Fitting a nanobody to a loop on a RelE/ParE toxin

A protein loop that mixes aromatic rings with exposed backbone and nearby charges poses an awkward chemical problem. A binder has to cover the oily surfaces while replacing the hydrogen bonds that the polar groups made with water. Such a loop forms most of the site on this target, a RelE/ParE family toxin from a type II toxin-antitoxin system of Xanthobacter. All structures and binding effects here are computed, not measured, and may be mistaken.

Target sequence: MSFRLRATARRNIETIDAYLRAESPAAAVRTASRFLSTFERLSLFPYSGEPSSRPGVRVTAVPGTRYIVTYRVLPTRDVEVIAVIHSAQNRKT

Starting nanobody: QVQLVESGGGLVQAGGSLRLSCAASGFALSIVHAYWYRQAPGKEREWVAAISKSGTVTEYADSVKGRFTISRDNAKNTVYLQMNSLKPEDTAVYYCYVRLGSDYWGQGTQVTVSA

Co-folded model of the target and the binder:
Amino acid sequence: MSFRLRATARRNIETIDAYLRAESPAAAVRTASRFLSTFERLSLFPYSGEPSSRPGVRVTAVPGTRYIVTYRVLPTRDVEVIAVIHSAQNRKT
Amino acid sequence: QVQLVESGGGLVQAGGSLRLSCAASGFALSIVHAYWYRQAPGKEREWVAAISKSGTVTEYADSVKGRFTISRDNAKNTVYLQMNSLKPEDTAVYYCYVRLGSDYWGQGTQVTVSA
Repeated sequence: MSFRLRATARRNIETIDAYLRAESPAAAVRTASRFLSTFERLSLFPYSGEPSSRPGVRVTAVPGTRYIVTYRVLPTRDVEVIAVIHSAQNRKT
Repeated sequence: QVQLVESGGGLVQAGGSLRLSCAASGFALSIVHAYWYRQAPGKEREWVAAISKSGTVTEYADSVKGRFTISRDNAKNTVYLQMNSLKPEDTAVYYCYVRLGSDYWGQGTQVTVSA
């Protein structure tokens, strides 16, 4: 089992990284590491995120950050990371 | 019929310990990864721990690392969560979860940690 990033998630990560590098290069490094650790956890345990209101889409927090990951489990049981968004952008409806 | 039944919850003082059990019926736990979740009042349900079907790989939420241990006994068709050094923040309903074609949740067991 592995993970892959959808183009939207890749762009999200690049935007977040650019913002953090401008504020604190150390924070950018820590945050990138936490994203990667979260993706690796999902590849081992695809169902360690919770179901969302969108069918087939799951969500999980990135520990130590204000970000969440949206993802799906493919028929191959690989994980597709759909987006990385700020937790304030995760609407419950 | 697939069922998951949690037990072992209760009231405990901070610093105490509890062991939760999740008994499965209608399928063999050895064919799935198993997960613990919890939901505190007024909060979203959150993942706590996971264990591989073989039992050789485990992962934990950062908030419980070093304090909680997930284990499984496939002969008894049961998954456990040993919770040590409990804090008031651990107060929640704890749920066992598996994916077996579909999502299967237990009914939950209440854990209350008093200061």

Numbering runs sequentially along each chain rather than following an antibody scheme. At the start, the binder's H33, A50, S52, V57 and E59 surround target F45, while its Y97 and R99 lie against target Y47. Binder Y35 reaches both rings, and Y37 hydrogen-bonds to the loop's backbone. Each round mutates the best design so far, called the baseline, and is compared with it.

The first round makes two CDR3 mutations, R99K and D103Y. R99 rests on target Y47, and D103 has no steady partner. The modelled interaction gets much weaker, and no reliable pose emerges. Lysine lacks arginine's flat guanidinium group, which can stack on a ring, but either mutation could be responsible.

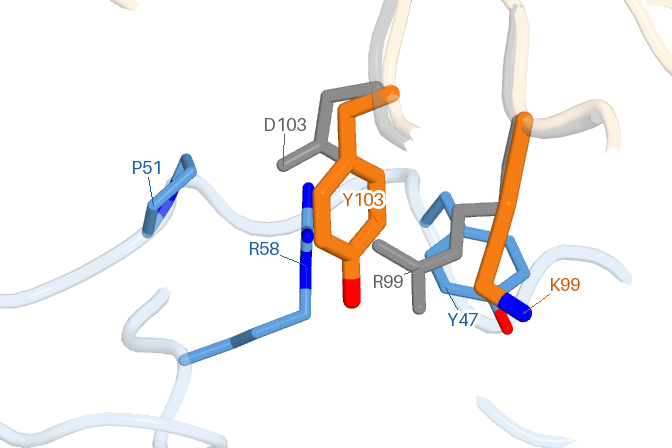
R99K and D103Y on the earlier pose near target Y47, P51 and R58, with old side chains gray, new ones orange and target residues blue. Here and below, any dashes link polar atoms that lie close in one sampled model; the discussion ignores those that don't recur across predictions.

A50G removes a CDR2 methyl group that touches target F45. This is computed to be strongly unfavorable, and the binder's placement becomes uncertain. Glycine probably leaves a gap beside the ring, and may also loosen the binder's backbone.

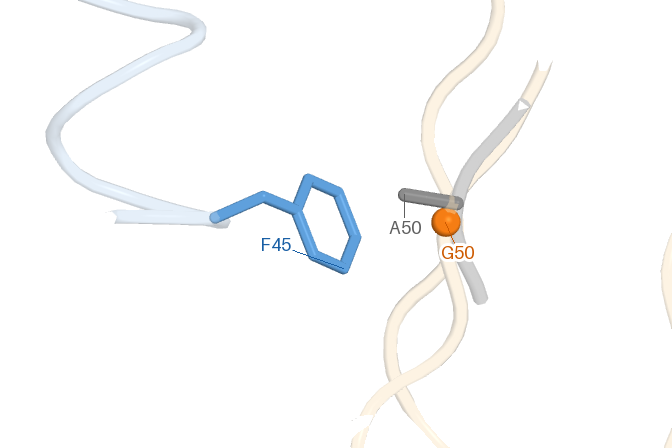
A50G beside target F45.

S52N lengthens another CDR2 neighbor of target F45. The modelled interaction is essentially unchanged, so the baseline stays. Asparagine still touches the ring, and the backbone of binder W47 gains a hydrogen bond to target E50, to no clear benefit.

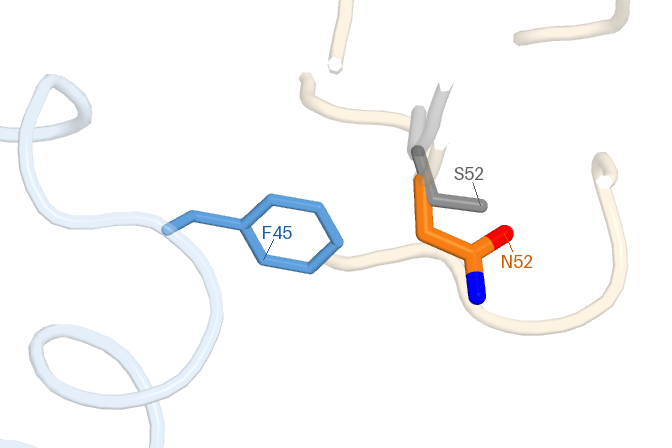
S52N beside target F45.

Next come Y35I and I51M. In CDR1, Y35 lies against target F45, Y47 and S48 and hydrogen-bonds to the Y47 backbone, whereas I51 in CDR2 only grazes F45. The pair makes the modelled interaction far weaker, with no dependable pose. Isoleucine cannot supply the tyrosine's hydrogen bond, which makes it the likelier cause.

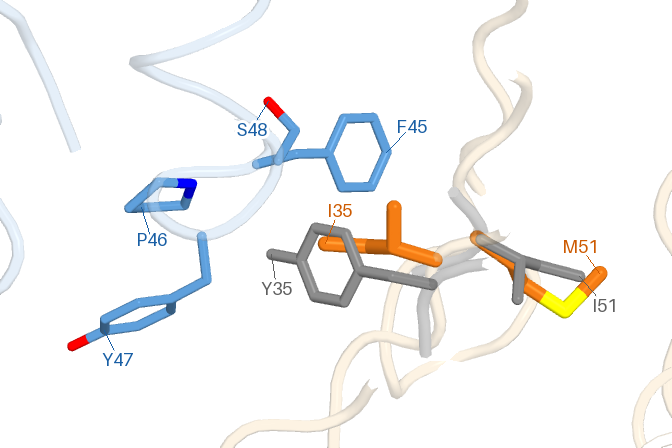
Y35I and I51M with target F45, P46, Y47 and S48.

Y35N puts a short polar side chain in the same place, and V57F enlarges a CDR2 contact with target F45. The result is computed to be very unfavorable, and the pose is unresolved. Asparagine may be too short to replace tyrosine, or phenylalanine may crowd the target's ring.

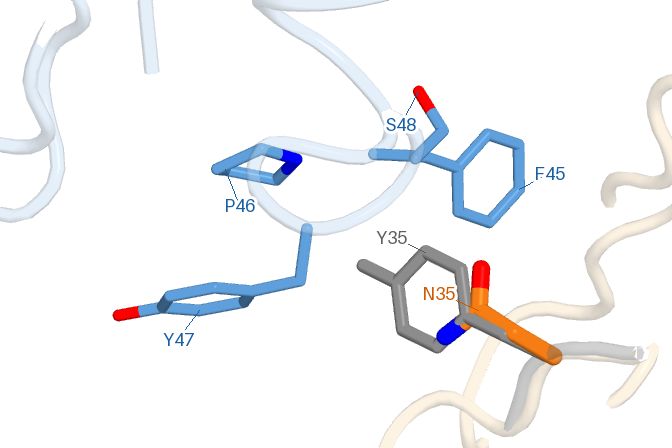
Y35N on the earlier pose, near target F45, Y47 and S48.

Y35K, Y97W and R99K together replace the binder side chains resting on target Y47. The modelled interaction weakens sharply. With several changes and no trustworthy pose, the loss cannot be assigned to any one of them.

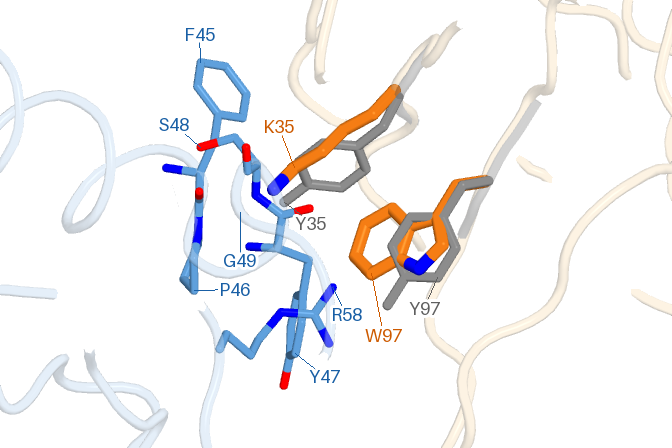
Y35K and Y97W on the earlier pose, near target F45, Y47 and R58.

H33Q in CDR1 and A50P in CDR2 both alter residues that touch target F45. The modelled interaction gets much stronger, and this pair becomes the baseline. Both new residues still meet the ring, and Q33 adds a hydrogen bond to the backbone of target L44. Binder W47 gains one to the backbone of target S48. Meanwhile binder S52 eases away from F45, binder D62 leaves target P63, and the salt bridge from binder E44 to target K92 disappears. Glutamine's flexible amide may reach backbone that histidine could not, and proline may offer a firmer nonpolar surface, but their contributions are not separated.

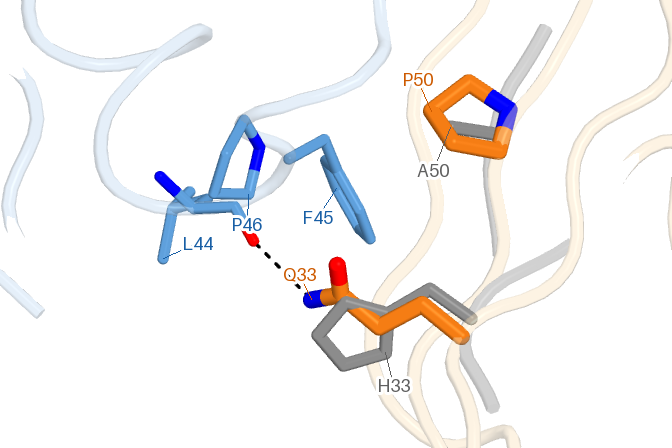
H33Q and A50P with target L44, F45 and P46.

I51Y places a large ring at a binder position that only brushes target F45. It is computed to be highly unfavorable, and no convincing pose is found. This position usually faces into a nanobody's core, so tyrosine may distort CDR2.

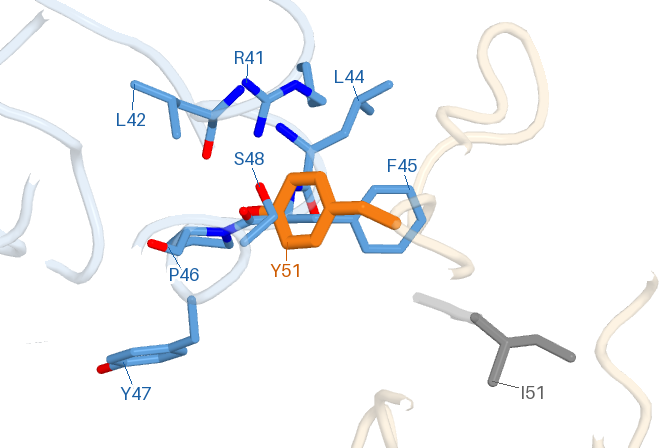
I51Y on the earlier pose, near target R41, L44, F45 and Y47.

R99F replaces the arginine lying on target Y47, which in this baseline also sits near the positive charge of target R58. The modelled interaction gets stronger, and the mutation is kept. F99 preserves the contact with Y47, and the likely gain is an aromatic partner for that ring without the charge repulsion.

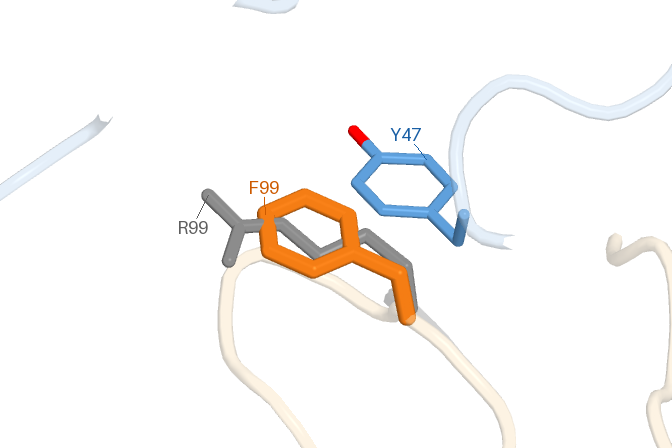
R99F against target Y47.

The next round pairs Y35M, at the tyrosine spanning both target rings, with S52N, at a serine now only skimming target F45. The combination is computed to be strongly unfavorable and gives no settled pose. S52N was harmless on the earlier baseline, so suspicion falls mainly on methionine, which has neither ring nor hydroxyl.

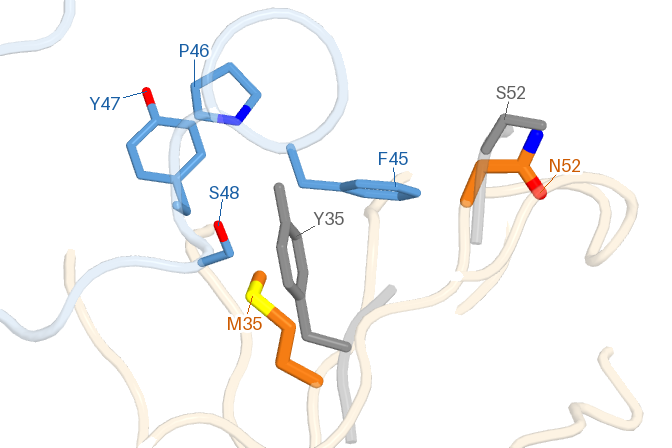
Y35M and S52N with target F45, Y47 and S48.

Y35M is then combined with Y97T. In this baseline, binder Y97 touches target Y47 and hydrogen-bonds to target R58. The modelled interaction gets weaker. M35 holds only target S48, and T97 has no steady contact. Binder Q33 and Y37 lose their earlier backbone hydrogen bonds, although Y37 finds a new one to target S48 and binder D103 meets target P51. The spreading losses suggest that Y35 helps position the loop for its neighbors, though Y97T may contribute.

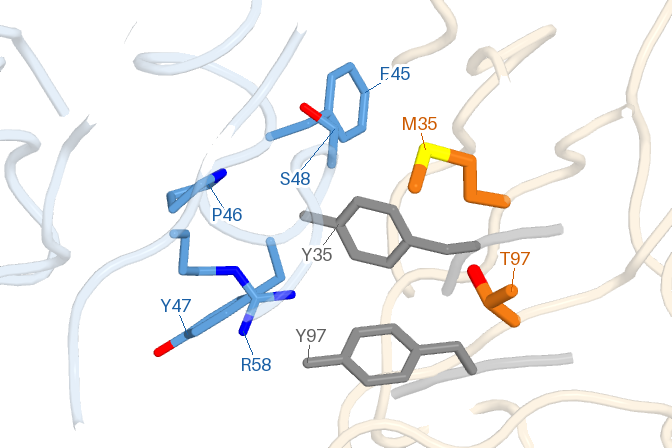
Y35M and Y97T with target F45, Y47, S48 and R58.

Y35F, Y97F and F99Y keep the binder's rings around target Y47 but redistribute their hydroxyls. The modelled interaction becomes far weaker, and the binder cannot be placed reliably. Phenylalanine cannot make the side-chain hydrogen bonds of Y35 or Y97, so rings alone may be insufficient, although the added hydroxyl at 99 could also interfere.

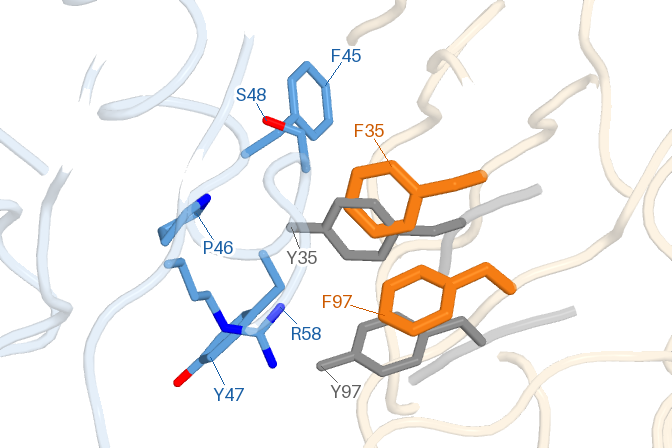
Y35F and Y97F with target F45, Y47 and R58.

S52W swaps the serine at the edge of target F45 for the largest side chain. The computed effect is very unfavorable, with no credible pose. Since asparagine fitted here earlier, tryptophan probably exceeds the available room.

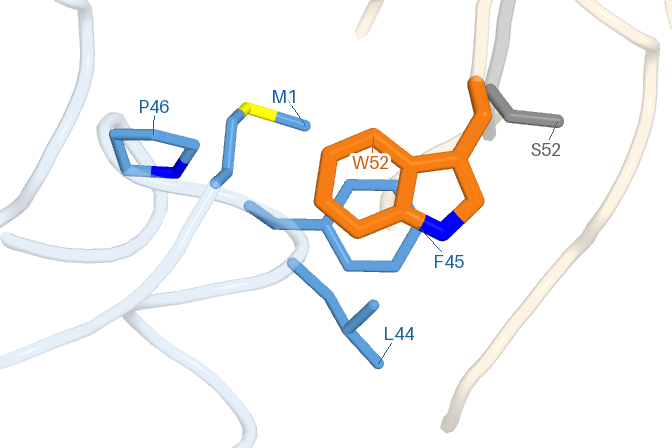
S52W on the earlier pose, near target M1, L44, F45 and P46.

Y35E, S52R and V57R put charges at binder positions that touch or border target F45. The modelled interaction gets much weaker. The binder adopts a different pose in which none of the new residues has a steady contact. Burying charges against a nonpolar ring is costly, which plausibly explains the move.

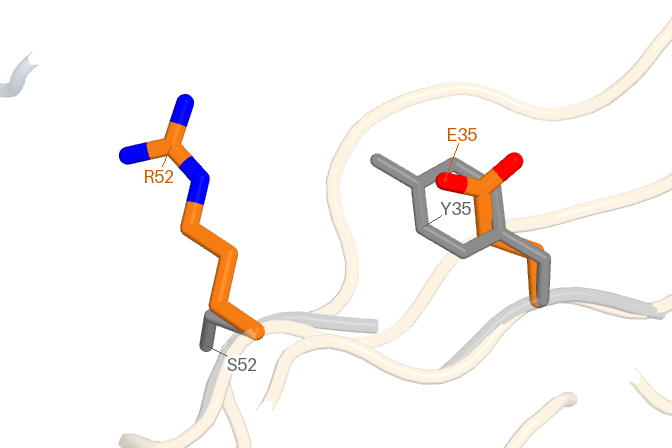
Y35E and S52R, with the old binder laid onto the new pose and no target residue close enough to draw.

Y35A, made alone, trims the tyrosine bridging target F45, Y47 and S48 to a methyl group. This is computed to be strongly unfavorable and leaves the pose undetermined. Here the loss belongs to position 35, and it probably reflects the missing ring and hydrogen bond.

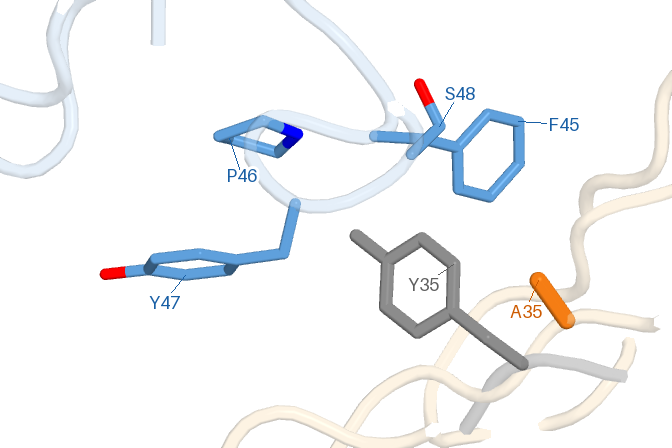
Y35A with target F45, P46, Y47 and S48.

A28T, I51V and E59A arrive together. A28 in CDR1 has no steady contact, I51 grazes target F45, and E59 in CDR2 now touches target R41 and F45. The modelled interaction gets stronger, and all three join the baseline. T28 and V51 remain as peripheral as their predecessors, while A59 keeps only F45. Removing a carboxylate from beside the ring may help, but the contacts do not establish which mutation matters.

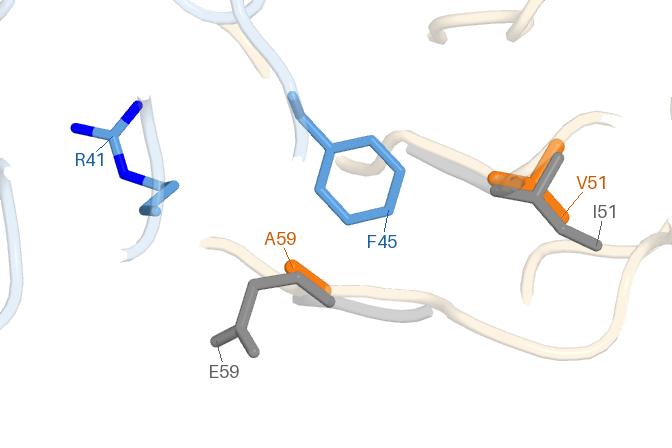
E59A and I51V with target R41 and F45.

T56S alters a CDR2 residue with no steady contact, and Y97Q replaces the tyrosine touching target Y47 and R58. The modelled interaction holds about level, and the baseline is retained. Q97 only brushes those partners, and binder W105 loses its contact with target P51. The contacts do not explain why this costs so little, but Y97 appears replaceable.

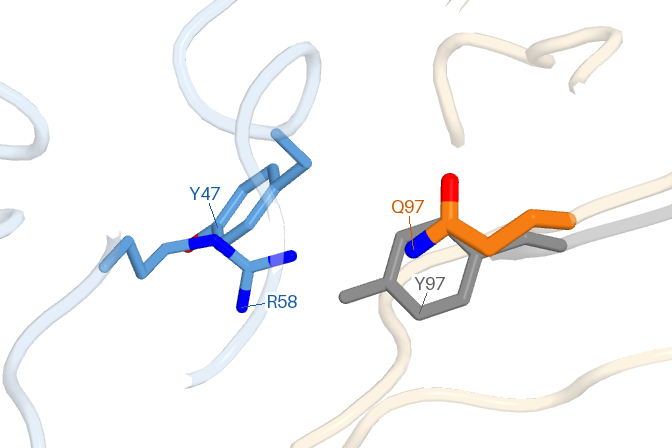
Y97Q with target Y47 and R58.

S52T adds a methyl group near target F45, while Y97W enlarges the ring touching target Y47 and R58. Together they are computed to be very unfavorable. T52 meets F45 and W97 stays on Y47, but its hydrogen bond to R58 is gone, as are binder D103's salt bridge to R58 and binder W105's contact with target P51. Gains elsewhere, including contacts with target R41, S48 and P63, do not compensate. Because Y97Q was tolerated, added bulk at either position seems a better explanation than the lost hydrogen bond alone.

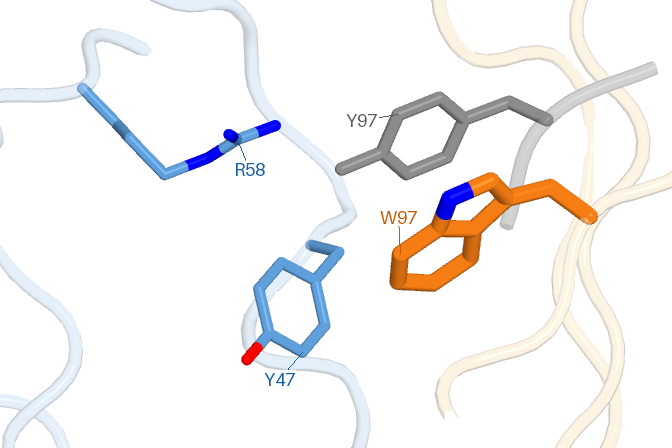
Y97W with target Y47 and R58.

The best design carries A28T, H33Q, A50P, I51V, E59A and R99F. Its modelled interaction is much stronger than that of the starting nanobody, and its pose is confidently predicted.

Final nanobody: QVQLVESGGGLVQAGGSLRLSCAASGFTLSIVQAYWYRQAPGKEREWVAPVSKSGTVTAYADSVKGRFTISRDNAKNTVYLQMNSLKPEDTAVYYCYVFLGSDYWGQGTQVTVSA

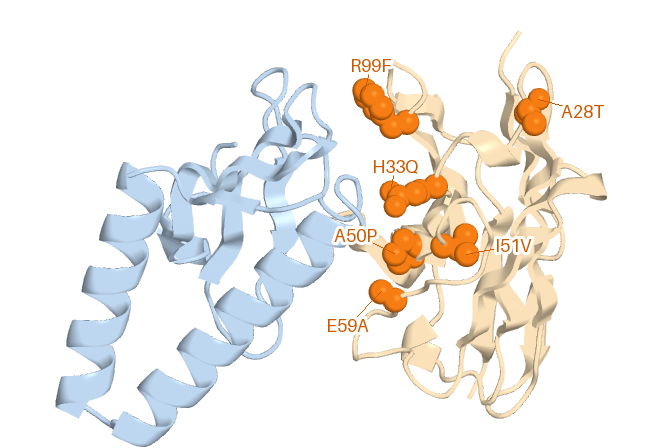
The final complex, with the target pale blue, the binder pale orange and side chains that differ from the start as orange spheres.

For this target, the predictions favor a binder that encloses F45 and Y47 while hydrogen-bonding to the backbone around them. Binder Y35 is central, since every design replacing it fares worse. Framework Y37 bonds to the backbone of target Y47 and G49, and binder W47 covers target R41 and S48. Around target F45, the favored arrangement has binder Q33 reaching the backbone of target L44, with compact nonpolar side chains at binder positions 50, 57 and 59. Against target Y47, phenylalanine is preferred to arginine at binder position 99, while position 97 appears to accept tyrosine or glutamine. At the rim, the final model pairs binder D103 with target R58 and binder R45 with target E50, though no round isolates these salt bridges. The predictions argue against glycine at binder position 50, large rings at 51 or 52, a cluster of charges around target F45, and a positive side chain near target R58.